# Fitting a nanobody to a Saprospira DUF7793 protein

A glutamate sits between two glycines in a loop of our target, the DUF7793 domain-containing protein from Saprospira. With no side chains on either neighbor, this acidic residue stands out in a site that also includes the end of a helix and a patch of nonpolar strand residues.

The target sequence, which may be one domain of the protein: MEKQNYIKTPIAKAWPIAPGIIRVVYDEVITNPDDVHAHIDQLRQTFGEGLWLLSDLRQMKKTNQEVRSALSSGKIVAVGAAVIMGNGLSKIIGNLFLKFSKPKITTRIFTDEEKAIEWLKEQVVK

The starting nanobody: EVQLVESGGGLVQAGGFLRLSCELRGSTLSDYGMAWFRQAPGKEREFVAGMLKNPLYAEFVKGRFTISRDNAKSTVYLQMSSLKPEDTAIYFCARGSGRIVSKIPEWYDYWGRGTQVTVSS

A model of the two together, with the target as the first chain:
Amino acid sequence: MEKQNYIKTPIAKAWPIAPGIIRVVYDEVITNPDDVHAHIDQLRQTFGEGLWLLSDLRQMKKTNQEVRSALSSGKIVAVGAAVIMGNGLSKIIGNLFLKFSKPKITTRIFTDEEKAIEWLKEQVVK
Amino acid sequence: EVQLVESGGGLVQAGGFLRLSCELRGSTLSDYGMAWFRQAPGKEREFVAGMLKNPLYAEFVKGRFTISRDNAKSTVYLQMSSLKPEDTAIYFCARGSGRIVSKIPEWYDYWGRGTQVTVSS
Repeated sequence: MEKQNYIKTPIAKAWPIAPGIIRVVYDEVITNPDDVHAHIDQLRQTFGEGLWLLSDLRQMKKTNQEVRSALSSGKIVAVGAAVIMGNGLSKIIGNLFLKFSKPKITTRIFTDEEKAIEWLKEQVVK
Repeated sequence: EVQLVESGGGLVQAGGFLRLSCELRGSTLSDYGMAWFRQAPGKEREFVAGMLKNPLYAEFVKGRFTISRDNAKSTVYLQMSSLKPEDTAIYFCARGSGRIVSKIPEWYDYWGRGTQVTVSS
């Protein structure tokens, strides 16, 4: 069962969905950057490196600049991400994340989960 | 066809050393994450070490093993030191499906036949 490798980090739930691809569903409120560092460490220790992330921000309602900065340090774990945004506040938060974090990894924004997964599968085989 | 050929296993006394080798045939090494797993009798296969660019080690390794790779020779190595009887197992080399290093064995497309390591007390 795919969720055998399910983990809950201080800021997200994460599990593998395909070889090399980890789904990460972020919590509603993420304001402590120390929690982000613990999250990144847990992903690496559980899943490894060279990963592609399906980063689901649709539940996120509140964050800050320190958290966004800490998330940009995730290049140790991930080489790229598909970011799923909803409408309203989650879109605003996602846009701010991309604008101010200047991510060091390949990142693409989606509103359609199936298209995000298709794109990720293409990236993993490159 | 992609093939993995392990060598270097054997019988060694506790505290001893072994160097395992894994030759990748039919593919280039440089684009793939490579890993060593081990399986003792009656136990599930467990991750030992893996490498794409940087090494990743299982917690039980505690600095005793070093993974390395030589892309020109299409070979991955596991230098084992301070060996303990609990390290006794068949050691398998595995190639990931791409540029991935993972502790999840289902994410590896190709596996060698394994090489036996036996550590006597």

Numbering runs sequentially along each chain, with no antibody scheme applied. All structures here are computed, and every verdict on binding is a prediction from a modeled interface rather than a measurement. Each candidate is made from the running best, initially the starting nanobody, and its mutations carry forward only if it ranks higher.

## CDR3 across the nonpolar patch and helix end

Problem: What happens when the binder's CDR3 changes lysine 103 to serine and tryptophan 107 to valine?

Solution: The candidate is predicted to bind worse. In the running best, Lys103 packs against target Gln45 and hydrogen-bonds to its backbone, while Trp107 covers target Pro16, Ala18, Pro19, Gly20, Ile22 and Leu51. The mutant cannot be placed reliably. Valine is probably too small for that patch, though either mutation could be responsible.

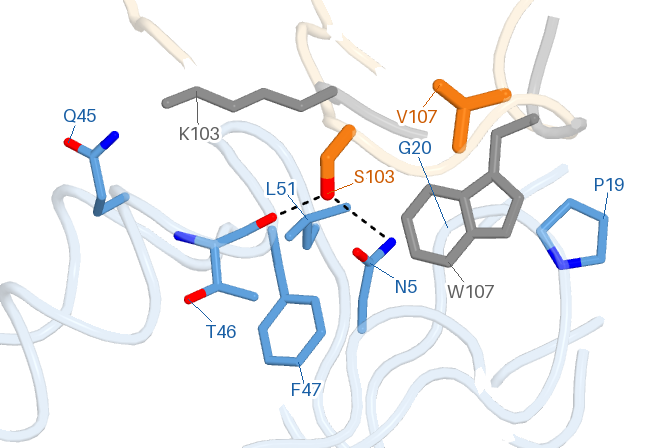
Tryptophan 107 to valine and lysine 103 to serine near target Pro19, Gln45 and Leu51, with old side chains gray, new ones orange and target residues blue. In every panel, a dashed line is a polar contact in that particular model; some don't hold up in repeat predictions, and the text doesn't count them.

Problem: How does the binder take isoleucine 100 to valine, serine 102 to asparagine and lysine 103 to arginine?

Solution: Predicted binding is reduced. Ile100 originally rests on target Gly20, and Ser102 and Lys103 hydrogen-bond to the backbones of target Phe47 and Gln45, respectively. No dependable pose emerges afterward, perhaps because those bonds are sensitive to side-chain length.

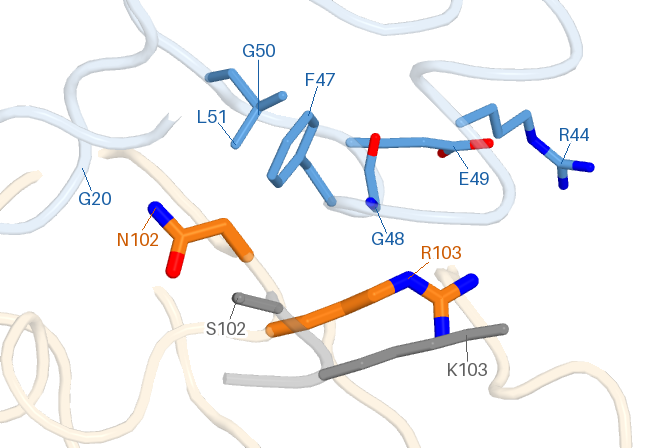
Lysine 103 to arginine and serine 102 to asparagine beside target Arg44, Phe47 and Glu49.

Problem: What about arginine 99 to tyrosine with tryptophan 107 to methionine?

Solution: This pair ranks lower. Arg99 only grazes target Glu49 and Gly50, so Trp107 has more packing to lose. The new arrangement is uncertain, but a flexible methionine may be a poor substitute for a broad, flat ring.

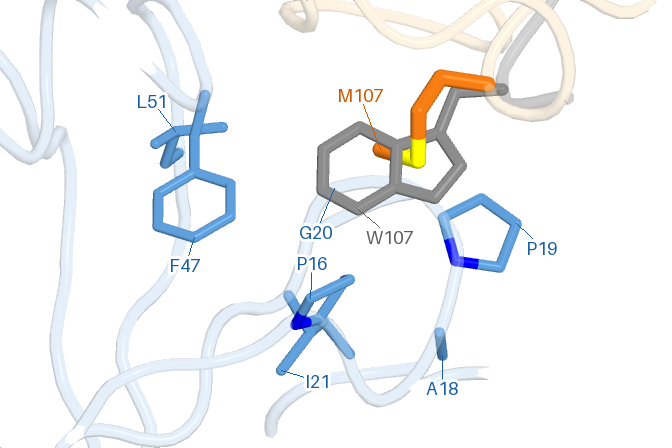
Tryptophan 107 to methionine, laid onto the earlier pose, with target Pro16, Pro19 and Leu51.

## CDR2 and CDR3 around the target's helices

Problem: Where do proline 55 to threonine and arginine 99 to lysine leave the design?

Solution: Predicted binding is essentially unchanged, so neither is kept. In CDR2, Pro55 brushes target Arg44, whereas Thr55 hydrogen-bonds to it through the binder's backbone. Lys99 skims target Glu49 and Gly50 just as arginine does. The added bond brings no evident gain.

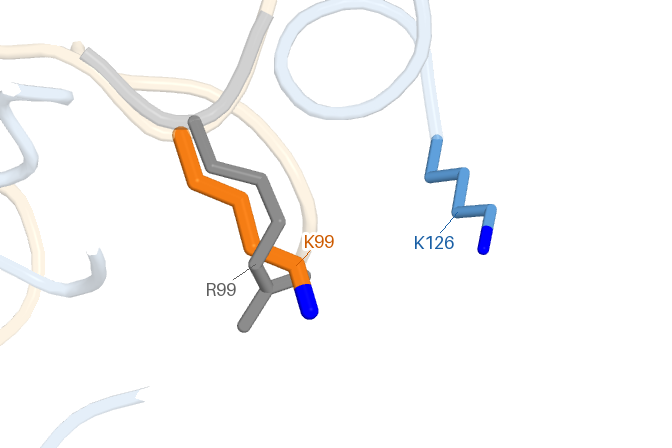
Arginine 99 to lysine, with target Lys126.

Problem: How do arginine 99 to phenylalanine and isoleucine 104 to leucine fare?

Solution: They rank worse. Ile104 normally sits against target Asn5 and Pro16, while Arg99 lies at the margin. The variant has no trustworthy pose, leaving it unclear whether leucine's different branching or the loss of charge at 99 matters.

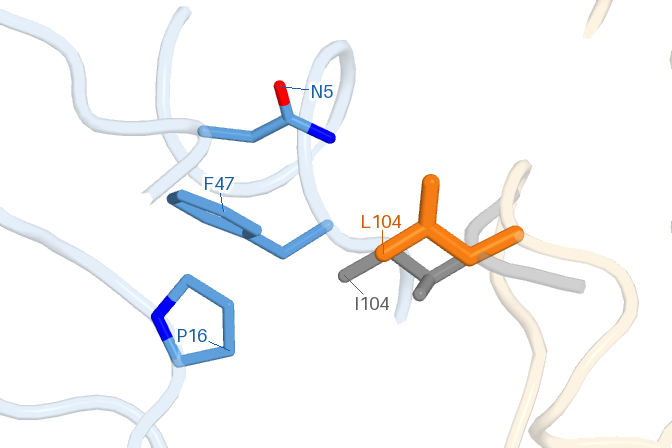
Isoleucine 104 to leucine among target Asn5, Pro16 and Phe47.

Problem: What follows from lysine 103 to arginine, isoleucine 104 to glycine and proline 105 to glutamate?

Solution: The candidate ranks lower. Its placement is unresolved, where Lys103 previously meets target Gln45 and Ile104 meets target Asn5 and Pro16. Pro105 has no lasting target contact, but removing a proline while adding a glycine may loosen the loop.

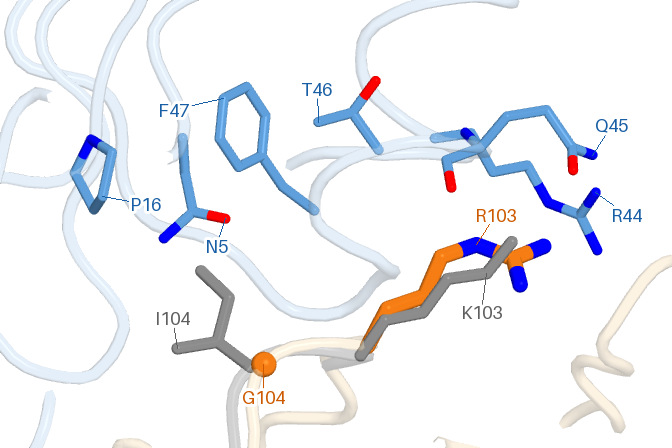
Lysine 103 to arginine and isoleucine 104 to glycine, overlaid on the earlier pose near target Asn5, Pro16 and Gln45.

## CDR3 along the target's loops

Problem: What is the effect of valine 101 to arginine plus tryptophan 107 to valine?

Solution: Predicted binding is reduced. Val101 forms a backbone-to-backbone hydrogen bond with target Glu49, which arginine could in principle retain. With no reliable model of the mutant, suspicion falls more naturally on removing tryptophan from the nonpolar patch.

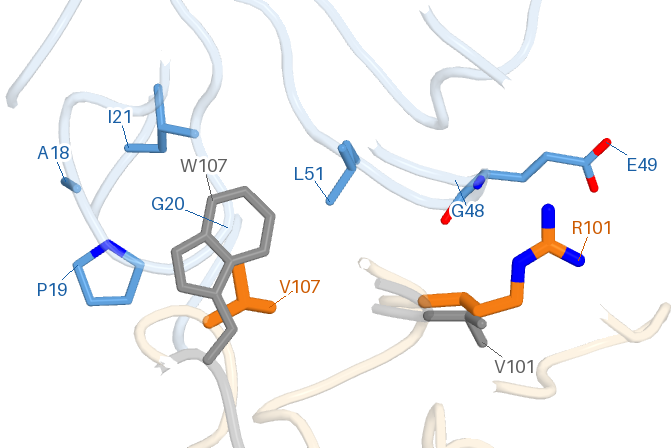
Tryptophan 107 to valine and valine 101 to arginine near target Pro19, Glu49 and Leu51.

Problem: How does serine 97 to tyrosine combine with serine 102 to aspartate?

Solution: The combination is predicted to bind worse. Ser97 has no stable target partner, while Ser102 bonds to the backbone of target Phe47. Aspartate cannot ordinarily donate a hydrogen bond as serine can, a possible reason the variant finds no clear pose.

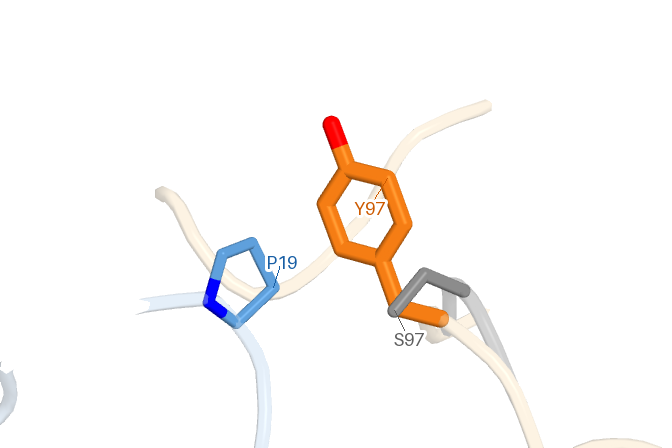
Serine 97 to tyrosine, superimposed on the earlier pose, with target Pro19.

Problem: What if arginine 99 to tyrosine accompanies tryptophan 107 to alanine?

Solution: It ranks worse. Arg99's contact is slight, but alanine's methyl group is unlikely to span the surface from target Pro16 to Leu51 that tryptophan covers. The resulting complex is too uncertain to inspect.

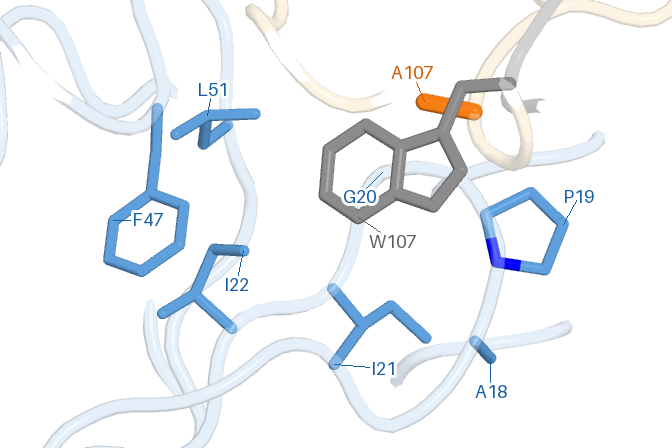
Tryptophan 107 to alanine facing target Pro19, Ile22 and Leu51.

Problem: And lysine 103 to isoleucine with tryptophan 107 to alanine?

Solution: Predicted binding is again reduced. Isoleucine has no polar group for lysine's bond to target Gln45, and alanine has no ring for the patch. Losing both plausibly explains why no convincing pose appears.

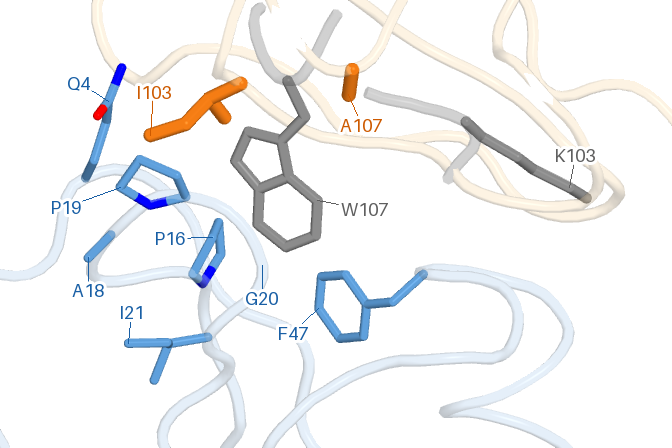
Tryptophan 107 to alanine and lysine 103 to isoleucine, with target Pro16, Pro19 and Phe47.

## The rim around target Arg44 and Gly48

Problem: What comes of leucine 56 to phenylalanine, arginine 99 to threonine and serine 102 to glutamate?

Solution: The trio ranks lower. Leu56 lightly touches target Arg44 and Gly48, and Arg99 is similarly peripheral. The new contacts are unknown, but replacing Ser102 with a long acidic chain may disrupt the bond to target Phe47.

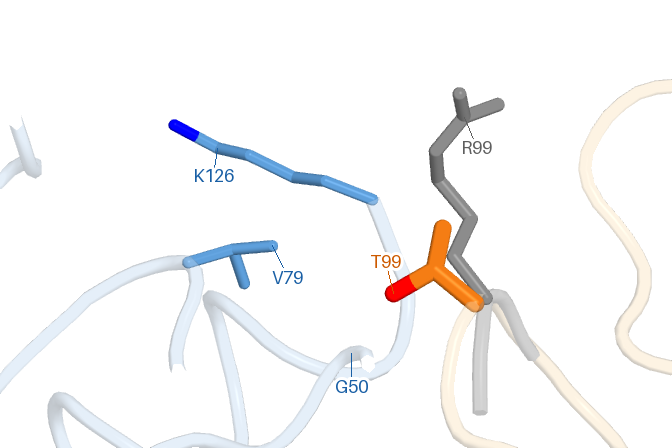
Arginine 99 to threonine, laid onto the earlier pose, with target Gly50, Val79 and Lys126.

Problem: How do leucine 56 to tyrosine and valine 101 to isoleucine compare with the running best?

Solution: They are predicted to bind worse. Both add bulk, one near target Arg44 and Gly48, the other at the backbone bond to target Glu49. The variant cannot be positioned with confidence, and the old contacts do not reveal why.

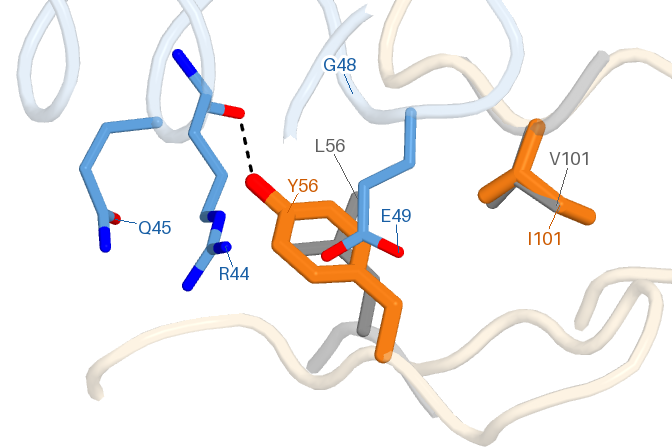
Leucine 56 to tyrosine and valine 101 to isoleucine beside target Arg44, Gly48 and Glu49.

Problem: What about leucine 56 to phenylalanine with glycine 98 to alanine?

Solution: The candidate ranks about the same and is not kept. Phe56 turns a glancing touch into packing against target Arg44 and Gly48, while Ala98, like glycine, makes no lasting contact. Phenylalanine thus seems tolerable here, pointing to positions 99 or 102 in the earlier trio.

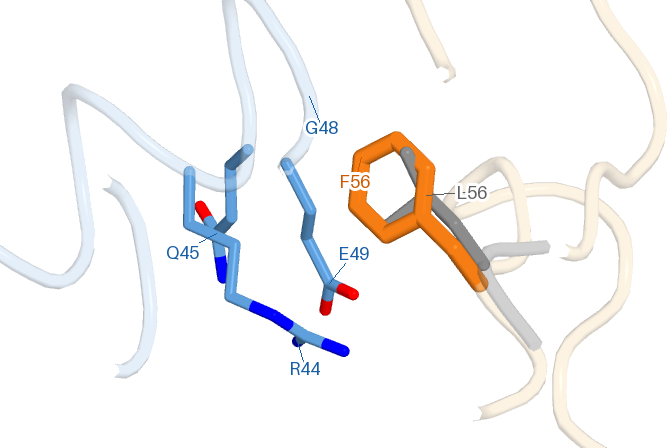
Leucine 56 to phenylalanine near target Arg44, Gln45 and Gly48.

## Target Glu49 and the neighboring patch

Problem: How does the design respond to asparagine 54 to glycine and isoleucine 104 to lysine?

Solution: Predicted binding is reduced. Asn54 only just reaches target Glu49, whereas Ile104 packs against target Asn5 and Pro16. No firm pose remains, possibly because lysine brings a charge to a partly nonpolar surface.

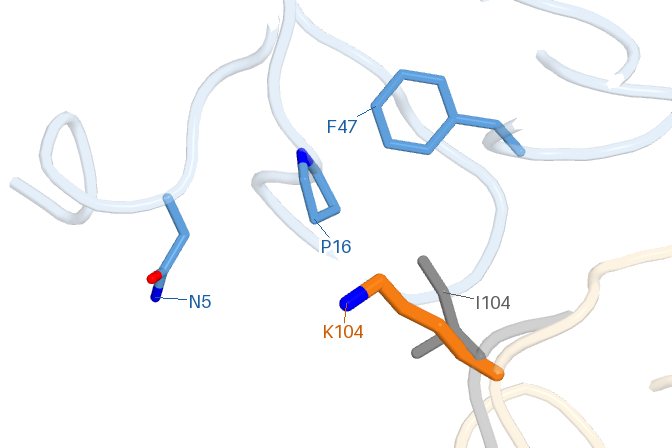
Isoleucine 104 to lysine, with target Asn5, Pro16 and Phe47.

Problem: Where do arginine 99 to glutamine and tryptophan 107 to glutamine land?

Solution: They rank lower. Arg99's faint contact and Trp107's broad packing give way to an uncertain complex. Glutamine, smaller and more polar than tryptophan, probably suits target Ile22 and Leu51 poorly.

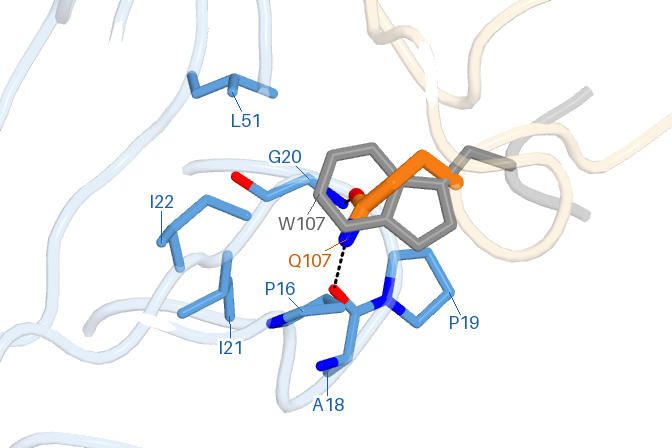
Tryptophan 107 to glutamine facing target Pro16, Ile22 and Leu51.

Problem: What happens with proline 55 to glutamate and valine 101 to methionine?

Solution: Predicted binding is greatly improved, and this becomes the running best. Met101 keeps the backbone pairing with target Glu49 and adds packing against it. Glu55's backbone hydrogen-bonds to target Arg44, which proline only grazes. Elsewhere, binder Leu52 now packs against Glu49, and binder Asn54 bonds to it through both backbone and side chain.

Thr55 makes the same Arg44 bond without a gain, so the closer fit around Glu49 is the likelier explanation. Neither mutation is tested alone, however.

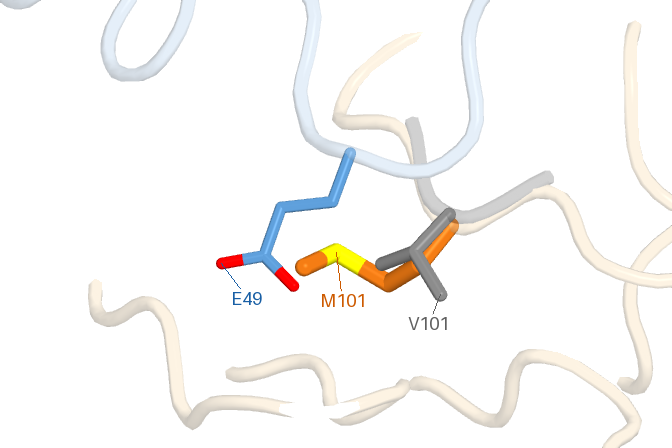
Valine 101 to methionine beside target Glu49.

## The flanks of CDR3, and CDR1

Problem: With Glu55 and Met101 in place, what do glycine 98 to isoleucine, arginine 99 to lysine and isoleucine 104 to phenylalanine do?

Solution: The candidate ranks higher, and all three carry forward. Ile98 reaches target Pro19, Val124 and Val125, where glycine has no steady contact. Phe104 trades isoleucine's packing on target Pro16 for Asn5 and Phe47, and Lys99 stays marginal, skimming target Gly50.

Binder Ile100 also shifts from target Gly20 to Gly50, and Trp107 regains target Leu51 while leaving Ala18. Added nonpolar packing plausibly helps, though the credit cannot be divided.

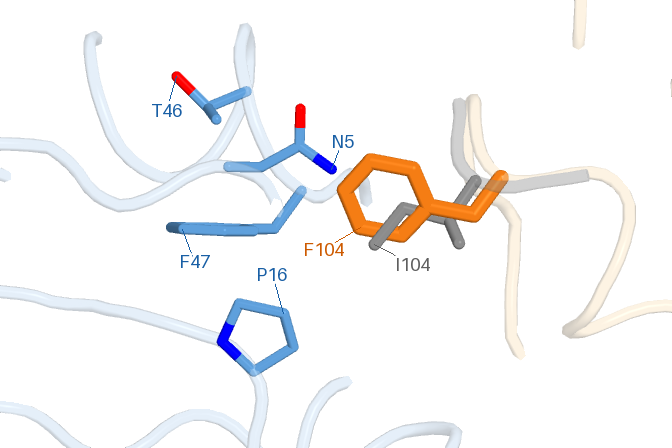
Isoleucine 104 to phenylalanine among target Asn5, Pro16 and Phe47.

Problem: What is the effect of leucine 29 to isoleucine and glycine 96 to serine?

Solution: The pair is predicted to bind better and joins the running best. Neither position 29 in CDR1 nor 96 in CDR3 steadily touches the target before or after, so their contacts do not explain the gain. An effect on loop shape is possible.

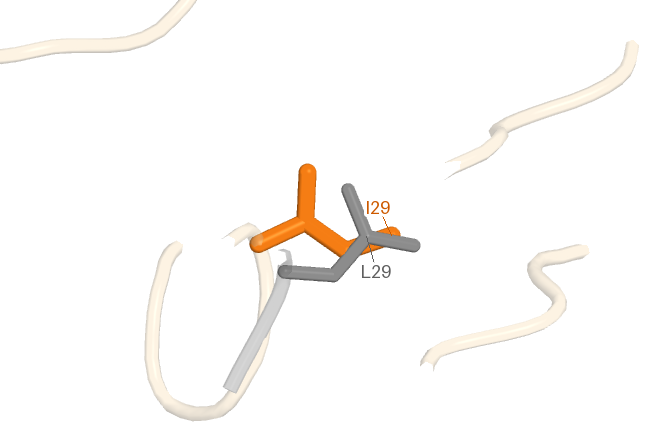
Leucine 29 to isoleucine, with no target residue close enough to draw.

## The whole interface

That last candidate is the overall best and is predicted to bind far better than the start. It carries Ile29, Glu55, Ser96, Ile98, Lys99, Met101 and Phe104, and its interface is modeled with confidence.

Final sequence: EVQLVESGGGLVQAGGFLRLSCELRGSTISDYGMAWFRQAPGKEREFVAGMLKNELYAEFVKGRFTISRDNAKSTVYLQMSSLKPEDTAIYFCARSSIKIMSKFPEWYDYWGRGTQVTVSS

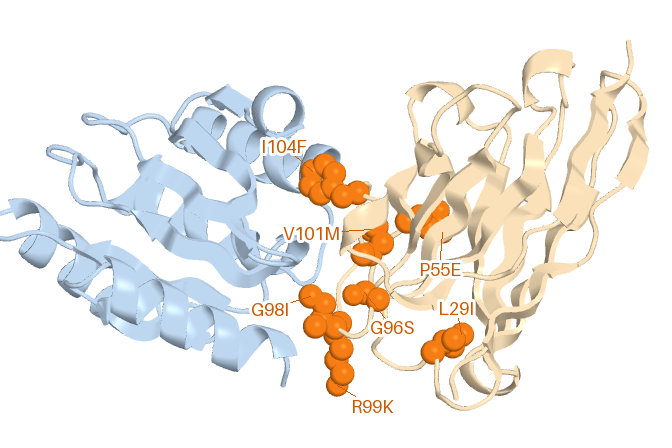
The final complex, with the target pale blue, the binder pale orange and side chains that differ from the start as orange spheres.

The predictions favor a binder that surrounds target Glu49. Nonpolar Leu52 and Met101 pack against it, Asn54 offers a hydrogen-bonding amide, and the backbones of Lys53, Asn54 and Met101 bond to it. At the adjacent helix, binder Glu55's backbone meets target Arg44, while Leu56 packs against target Gln45 and Lys103 donates a hydrogen bond to that residue's backbone.

On the nonpolar surfaces, they favor large hydrophobic side chains: tryptophan at binder position 107 over target Pro16, Pro19, Gly20, Ile22 and Leu51; phenylalanine at 104 against target Asn5 and Phe47; and isoleucine at 98 against target Pro19, Val124 and Val125.

They disfavor candidates that shrink Trp107, replace Lys103, put an amide or acid at 102, or place glycine, lysine or even leucine at 104. Because every mutation comes with at least one other, these preferences are inferences from combinations.